Q: The target is a hemerythrin-like domain-containing protein from Bacteroidota.

Target sequence: MENTVIYDSDLHFEHKQWKRELEFWQDELKTFKHRLSELIGRYEDQEVLAKLEHFQNEFILHGSIIEELEETIDEHESNMAEHSKVGEEALDVALVNKHVEFRKKMETQRQIYADLKKNFYEFLTEYWT

Starting minibinder: NKKKLSKKEQDDAKFTRFVLKHILKVAIEGSDDDVDEGDVKAAFADVVEESFEKAAKLGVSLEKAKSTIAEYLLRAIASR

Predicted starting complex, target first:
Amino acid sequence: MENTVIYDSDLHFEHKQWKRELEFWQDELKTFKHRLSELIGRYEDQEVLAKLEHFQNEFILHGSIIEELEETIDEHESNMAEHSKVGEEALDVALVNKHVEFRKKMETQRQIYADLKKNFYEFLTEYWT
Amino acid sequence: NKKKLSKKEQDDAKFTRFVLKHILKVAIEGSDDDVDEGDVKAAFADVVEESFEKAAKLGVSLEKAKSTIAEYLLRAIASR
Repeated sequence: MENTVIYDSDLHFEHKQWKRELEFWQDELKTFKHRLSELIGRYEDQEVLAKLEHFQNEFILHGSIIEELEETIDEHESNMAEHSKVGEEALDVALVNKHVEFRKKMETQRQIYADLKKNFYEFLTEYWT
Repeated sequence: NKKKLSKKEQDDAKFTRFVLKHILKVAIEGSDDDVDEGDVKAAFADVVEESFEKAAKLGVSLEKAKSTIAEYLLRAIASR
């Protein structure tokens, strides 16, 4: 029974960790775009240019996904603040379920982003001169 | 294997690489959060103008130039 009580502080802690992770991903994407800018100046080959275009599109897509995830965390925080105003000691089951669903979404996006980074690093090792 | 391109094919390929490279450069640089959207739109317009000038210099037909520019410009805008 003690394990069924969930406090706002438990969810706030995880939201804070996700926000830091998402900010780190944003910073990494800025670095990757800077690397694309360096490479676009060096290459004229169609095959290389097409790969640069592919990665640019992927970085824009993931940047948008990160912004959506950040906004969703803000929404959850706002919903938690409204719930607290009505004086409930434990979180509503619906709030907890949304948090768990979001955790799964973060896990999925973390893997997708890790795969994108792996592909980009492999590309860089082919064309780094 | 795919060795010998005609002069026309070489010029068309050169034009295509020019358009892709210059559109992509604007797209990459324009994705910076600090860059104004109006400046990005103006940069795309400049590339379009430069691309038509390049097509004229290379002898690429107007119809080919239009379709090539439209293809890469639309791909860049759609990804934003």

A: Every structure, gain, loss and neutral result here is computed rather than measured.

Q: What happens when the binder's Ile23, on helix 1 with no lasting target contact, changes to Phe?

A: Predicted affinity increases greatly, and this variant becomes the reference. Phe23 has no lasting contact either. Elsewhere, binder Lys21 gains a hydrogen bond to the target's Tyr43 backbone. Target Gln56 bonds to the binder's backbone at Ser79 instead of Ala27, and Ser79 stops packing against target Asn57. The ring may act indirectly, adjusting how the helices sit.

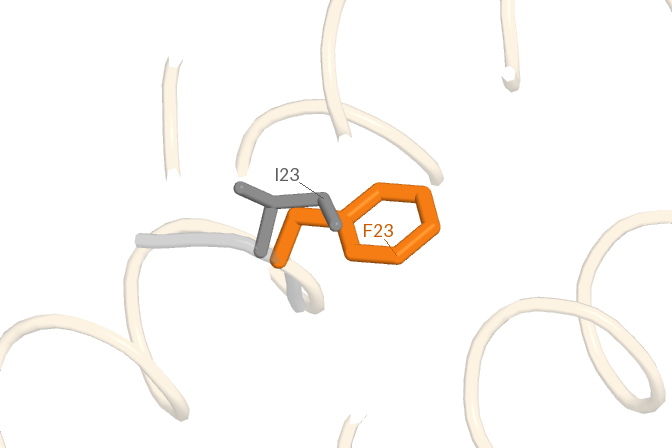
Ile23 to Phe, with the old side chain gray and the new orange; target residues, otherwise blue, are too distant to appear. Here and below, any dashes link polar atoms that lie close in one sampled model; the discussion ignores those that don't recur across predictions.

Q: And Thr68 to Val, on binder helix 3, away from the interface?

A: It ranks about the same, so the reference stays. Valine does not engage the target either.

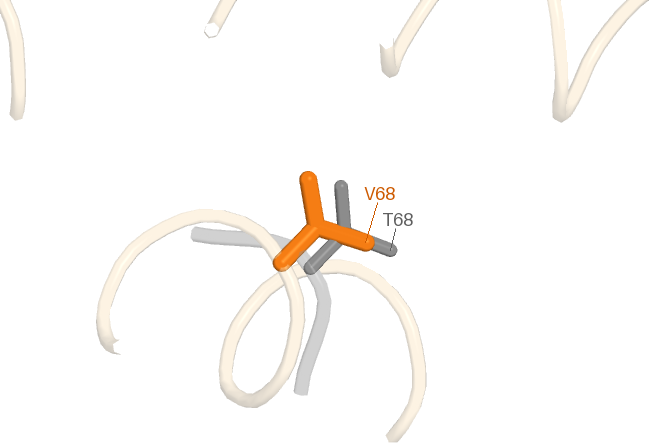
Thr68 to Val, with no target residue nearby.

Q: Binder Leu24 rests against target Ile40, Leu52 and Glu53, and binder Lys25 against Ile40. What about Leu24 to Glu with Lys25 to Arg?

A: Computed binding goes down sharply, and no reliable binding arrangement emerges. Placing a charge against a largely hydrophobic patch is a plausible cause, though the effects of the two changes cannot be separated.

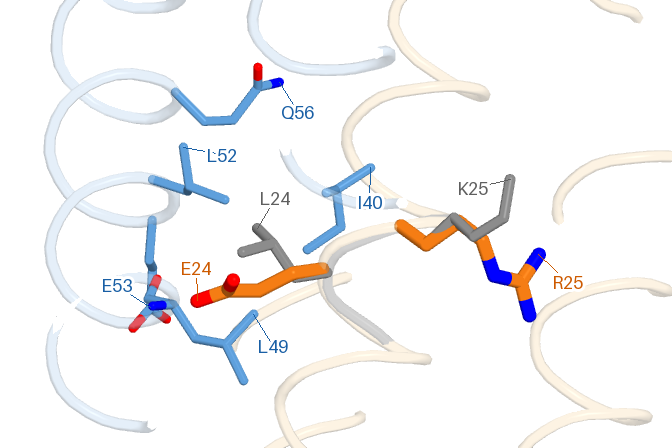
Leu24 to Glu and Lys25 to Arg, overlaid on the earlier pose near target Ile40, Leu52 and Glu53.

Q: On helix 3, binder Ser79 hydrogen-bonds to target Asn57 and, through its backbone, to Gln56. How does Ser79 to Ala fare?

A: Predicted affinity is essentially unchanged, and serine stays. Alanine keeps only the backbone bond, suggesting that the Asn57 bond is dispensable.

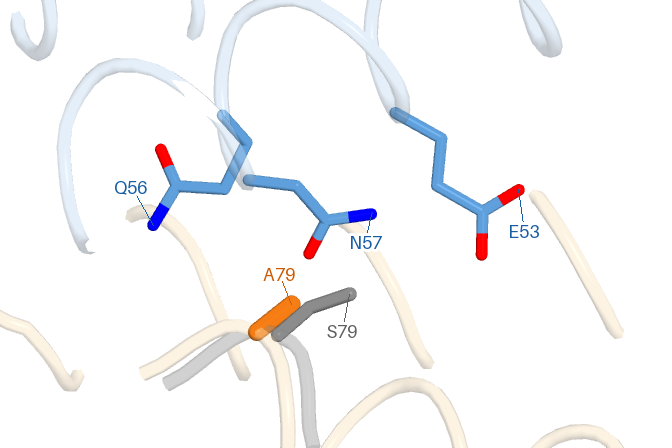
Ser79 to Ala beside target Glu53, Gln56 and Asn57.

Q: Binder Lys21 lies along target Ile40, Glu44 and Leu49, salt-bridging Glu44 and bonding to the Tyr43 backbone. What does Lys21 to Thr do?

A: The variant ranks far lower. Threonine only grazes Ile40 and Leu49, and binder Arg17 loses its contact with target Gln46. Threonine probably lacks the reach and charge this site favors.

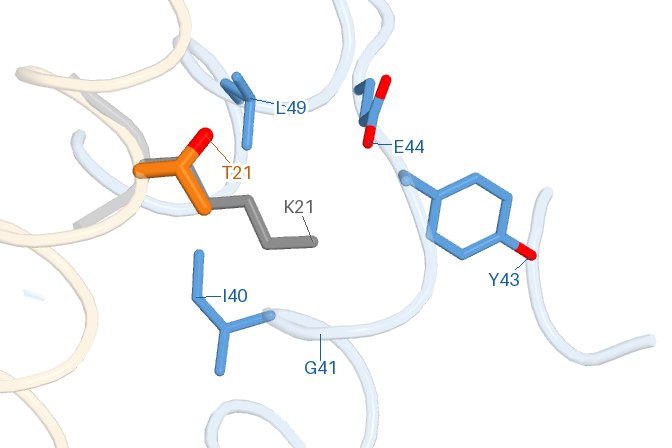
Lys21 to Thr among target Ile40, Tyr43, Glu44 and Leu49.

Q: What about Ser79 to Val, at the binder position bonded to target Gln56 and Asn57?

A: That is inferior by the score. Valine keeps the backbone bond and nestles against both residues, but loses the Asn57 hydrogen bond. Since alanine tolerates that loss, branched bulk is the likelier problem.

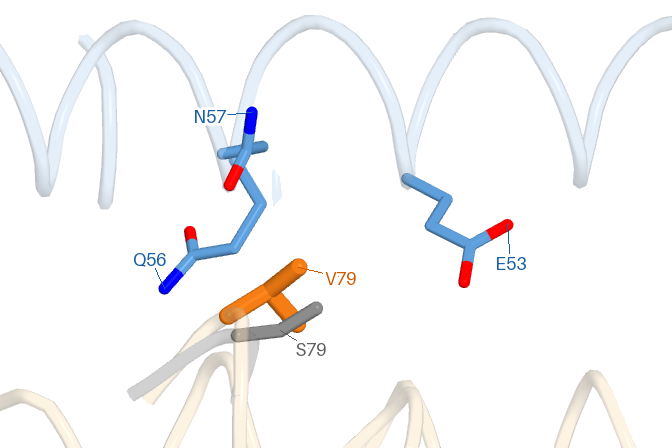
Ser79 to Val near target Gln56 and Asn57.

Q: On helix 1, binder Leu20 leans on target Leu49. What comes of Leu20 to Val?

A: Computed binding goes down. Valine still meets Leu49, so the contacts alone do not explain it; its shorter reach or weaker preference for helices may matter.

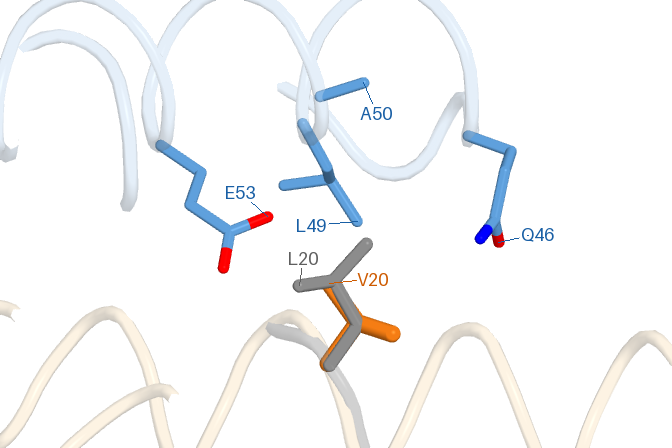
Leu20 to Val with target Gln46, Leu49, Ala50 and Glu53.

Q: And Ser79 to Thr, where the binder's serine bonds to target Gln56 and Asn57?

A: Predicted affinity decreases steeply. The backbone bond to Gln56 survives, but the Asn57 bond goes, as does binder Lys21's bond to target Tyr43. As with valine, branching seems a poor fit, even with a hydroxyl.

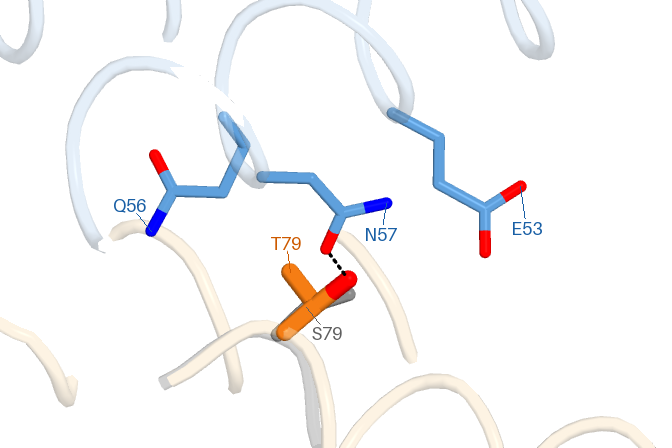
Ser79 to Thr beside target Gln56 and Asn57.

Q: Binder Ile28 sits against target Leu36, Ser37, Ile40 and Gln56. What if Ile28 to Thr accompanies Ser79 to His, at the site bonded to Gln56 and Asn57?

A: The pair ranks much lower. The binder docks differently, and neither new residue holds a target contact. Lost hydrophobic packing at 28, added bulk at 79, or both could be responsible.

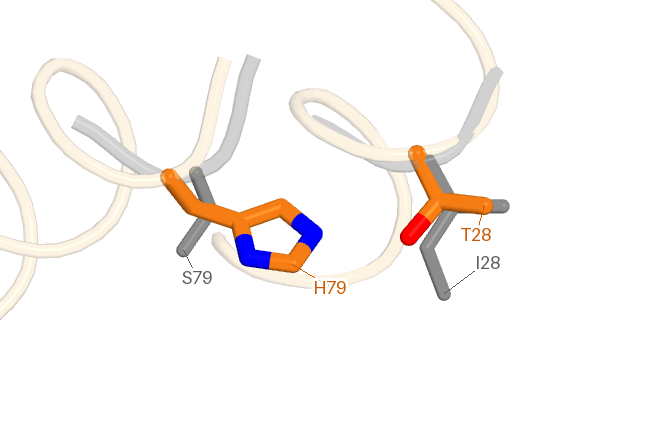
Ile28 to Thr and Ser79 to His, with the old binder overlaid on the new pose and no target residue nearby.

Q: Binder Glu29 just brushes target Ser37. How about Glu29 to Asp?

A: Computed binding holds about level, so glutamate stays. Aspartate hydrogen-bonds to Ser37, which apparently adds little.

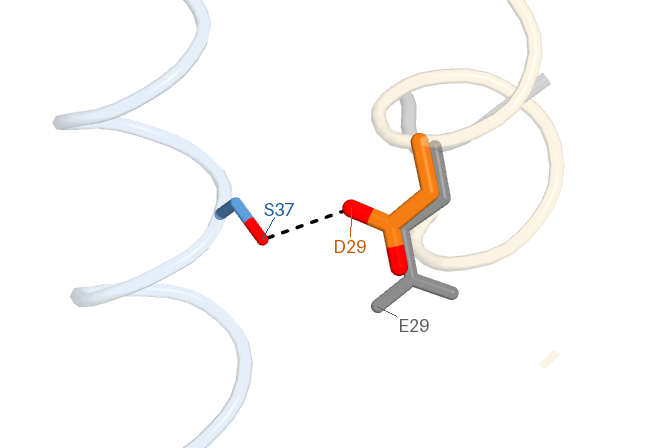
Glu29 to Asp next to target Ser37.

Q: What does Lys21 to Val do, given that binder lysine's contacts with target Ile40, Tyr43, Glu44 and Leu49?

A: It is far inferior by the score, and the binder cannot be placed with confidence. Like threonine, valine is short, branched and uncharged, which again suggests a need for a long, positive side chain.

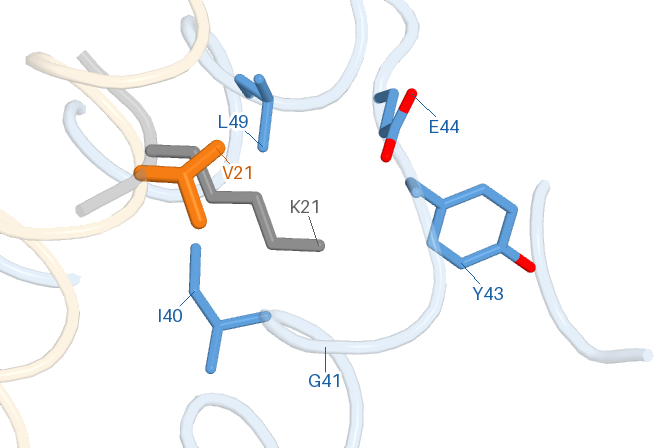
Lys21 to Val among target Ile40, Tyr43, Glu44 and Leu49.

Q: On helix 1, binder Ser31 hydrogen-bonds to target Gln56. What follows from Ser31 to Asp?

A: Predicted affinity decreases. Yet aspartate keeps that bond, contacts target Lys33 and Ile60, and forms a salt bridge with Lys33. The cost of stripping water from its charge may outweigh those additions.

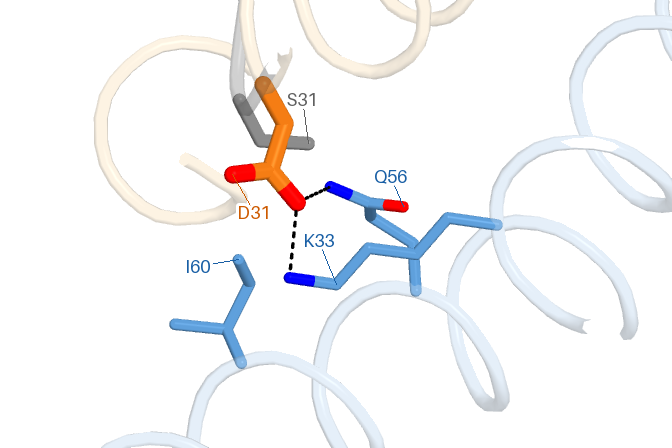
Ser31 to Asp with target Lys33, Gln56 and Ile60.

Q: Binder Arg17, also on helix 1, lies against target Gln46. And Arg17 to Leu?

A: Computed binding goes down a long way, leaving the docking uncertain. A long, polar side chain may suit this polar part of the target better than a hydrophobic one.

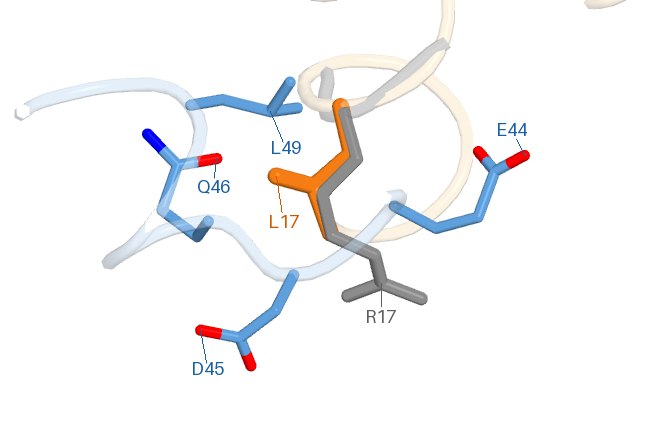
Arg17 to Leu, overlaid on the earlier pose near target Glu44, Asp45 and Gln46.

Q: How does Ser31 to Leu fare, replacing the binder serine bonded to target Gln56?

A: It ranks far lower, with no dependable placement on the target. Leucine's side chain cannot form that bond, and together with aspartate it suggests that small size matters here.

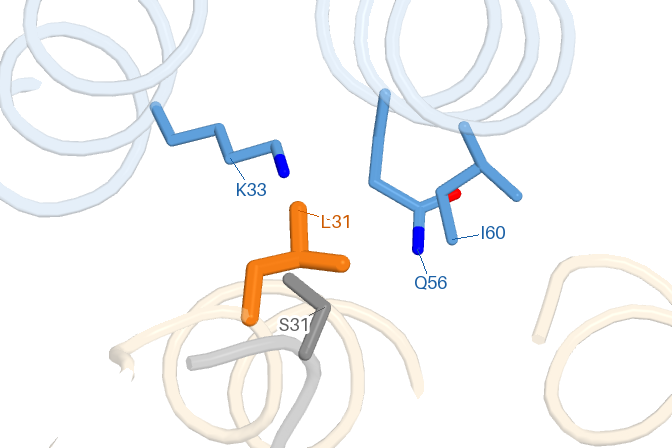
Ser31 to Leu near target Lys33, Gln56 and Ile60.

Q: What about Leu20 to Arg, where the binder touches target Leu49?

A: By the score, it is inferior. Arginine contacts target Leu49 and Ala50, hydrogen-bonds to Gln46 and salt-bridges Glu53. These contacts do not explain the decline; confining a flexible, charged chain may cost more than they return.

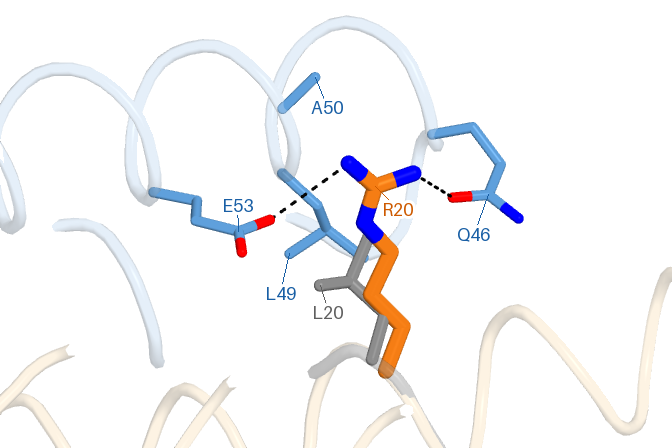
Leu20 to Arg among target Gln46, Leu49, Ala50 and Glu53.

Q: And Leu20 to His, at that same contact with target Leu49?

A: Predicted affinity increases, making this the reference, with Phe23 retained. Histidine stays against Leu49 and adds a hydrogen bond to target Glu53. Its ring may offer reach that valine lacks without arginine's flexibility.

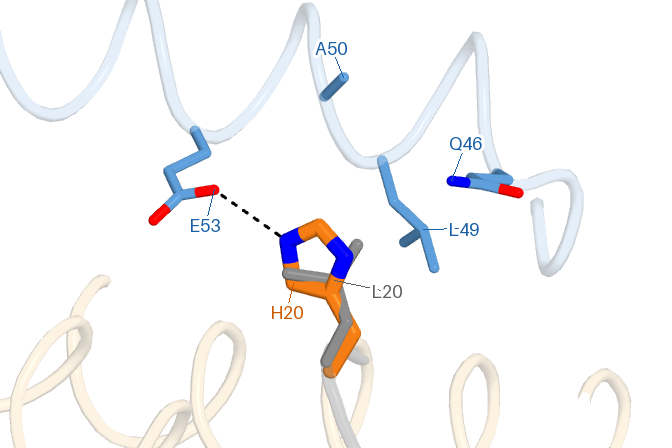
Leu20 to His among target Gln46, Leu49, Ala50 and Glu53.

Q: Asp46, on binder helix 2, has no persistent target contact. What does Asp46 to Ser do?

A: Computed binding goes down markedly, and no trustworthy complex emerges. Interface contacts offer no explanation, though aspartate might support the binder's own fold.

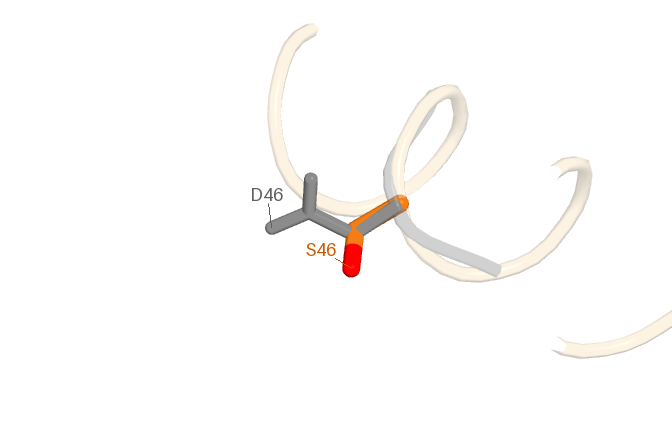
Asp46 to Ser, overlaid on the earlier pose with no target residue nearby.

Q: What about Thr68 to Val with Ile77 to Glu, both on binder helix 3 and neither in regular contact with the target?

A: The variant ranks higher and becomes the reference. Neither new residue engages the target. Val68 alone is neutral in the earlier reference, which points to Glu77 or the combination, but the contacts do not reveal why.

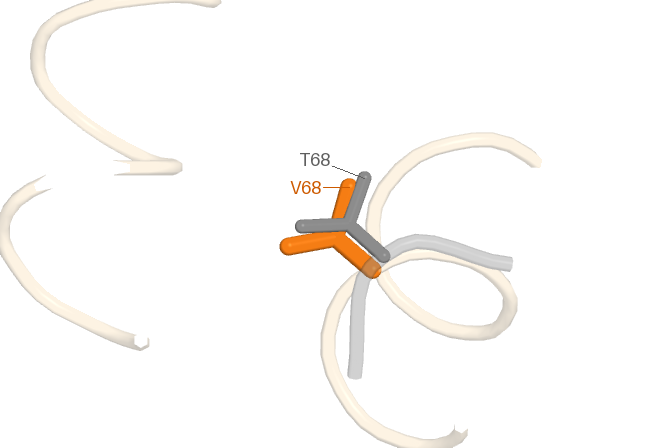
Thr68 to Val, with no target residue close enough to draw.

Q: Which design is best overall?

A: That variant, which ranks far higher than the start and carries Leu20 to His, Ile23 to Phe, Thr68 to Val and Ile77 to Glu. Its interface is predicted with confidence.

Final sequence: NKKKLSKKEQDDAKFTRFVHKHFLKVAIEGSDDDVDEGDVKAAFADVVEESFEKAAKLGVSLEKAKSVIAEYLLRAEASR

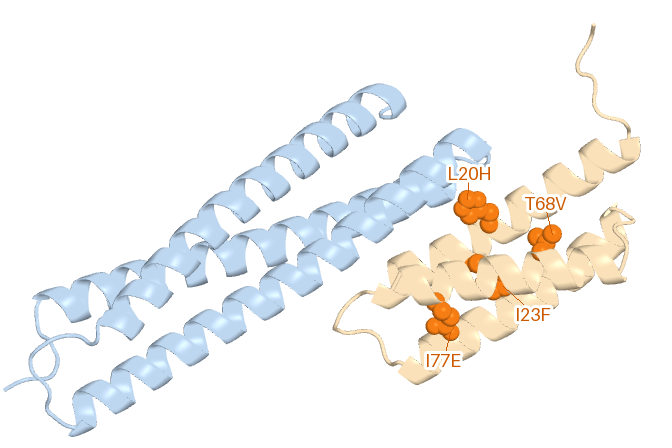
The final complex, with the target pale blue, the binder pale orange and the changed side chains as orange spheres.

Q: What does this target want from a binder?

A: The predictions favor an interface carried by helix 1, with hydrophobic Leu24 and Ile28 covering the target's patch around Leu36, Ile40 and Leu52, although each is changed only as part of a pair. They favor long, positive side chains at binder Lys21, reaching target Glu44, and binder Arg17, beside target Asp45 and Gln46. Binder position 20 does best with histidine, which in the final design rests on target Leu49 and hydrogen-bonds to Gln46 and Glu53.

Near target Gln56, small binder residues are preferred: serine at 31, and serine or alanine at 79. Binder Arg75 also salt-bridges target Glu53, though no variant tests it. Away from the interface, the predictions favor the binder's Phe23, Asp46 and the Val68 and Glu77 pair.

They disfavor short, branched residues at binder positions 20 and 21, leucine at 17, extra bulk at 31 or 79, and probably polar replacements at 24 and 28. Added contacts alone, even salt bridges, do not ensure higher predicted affinity.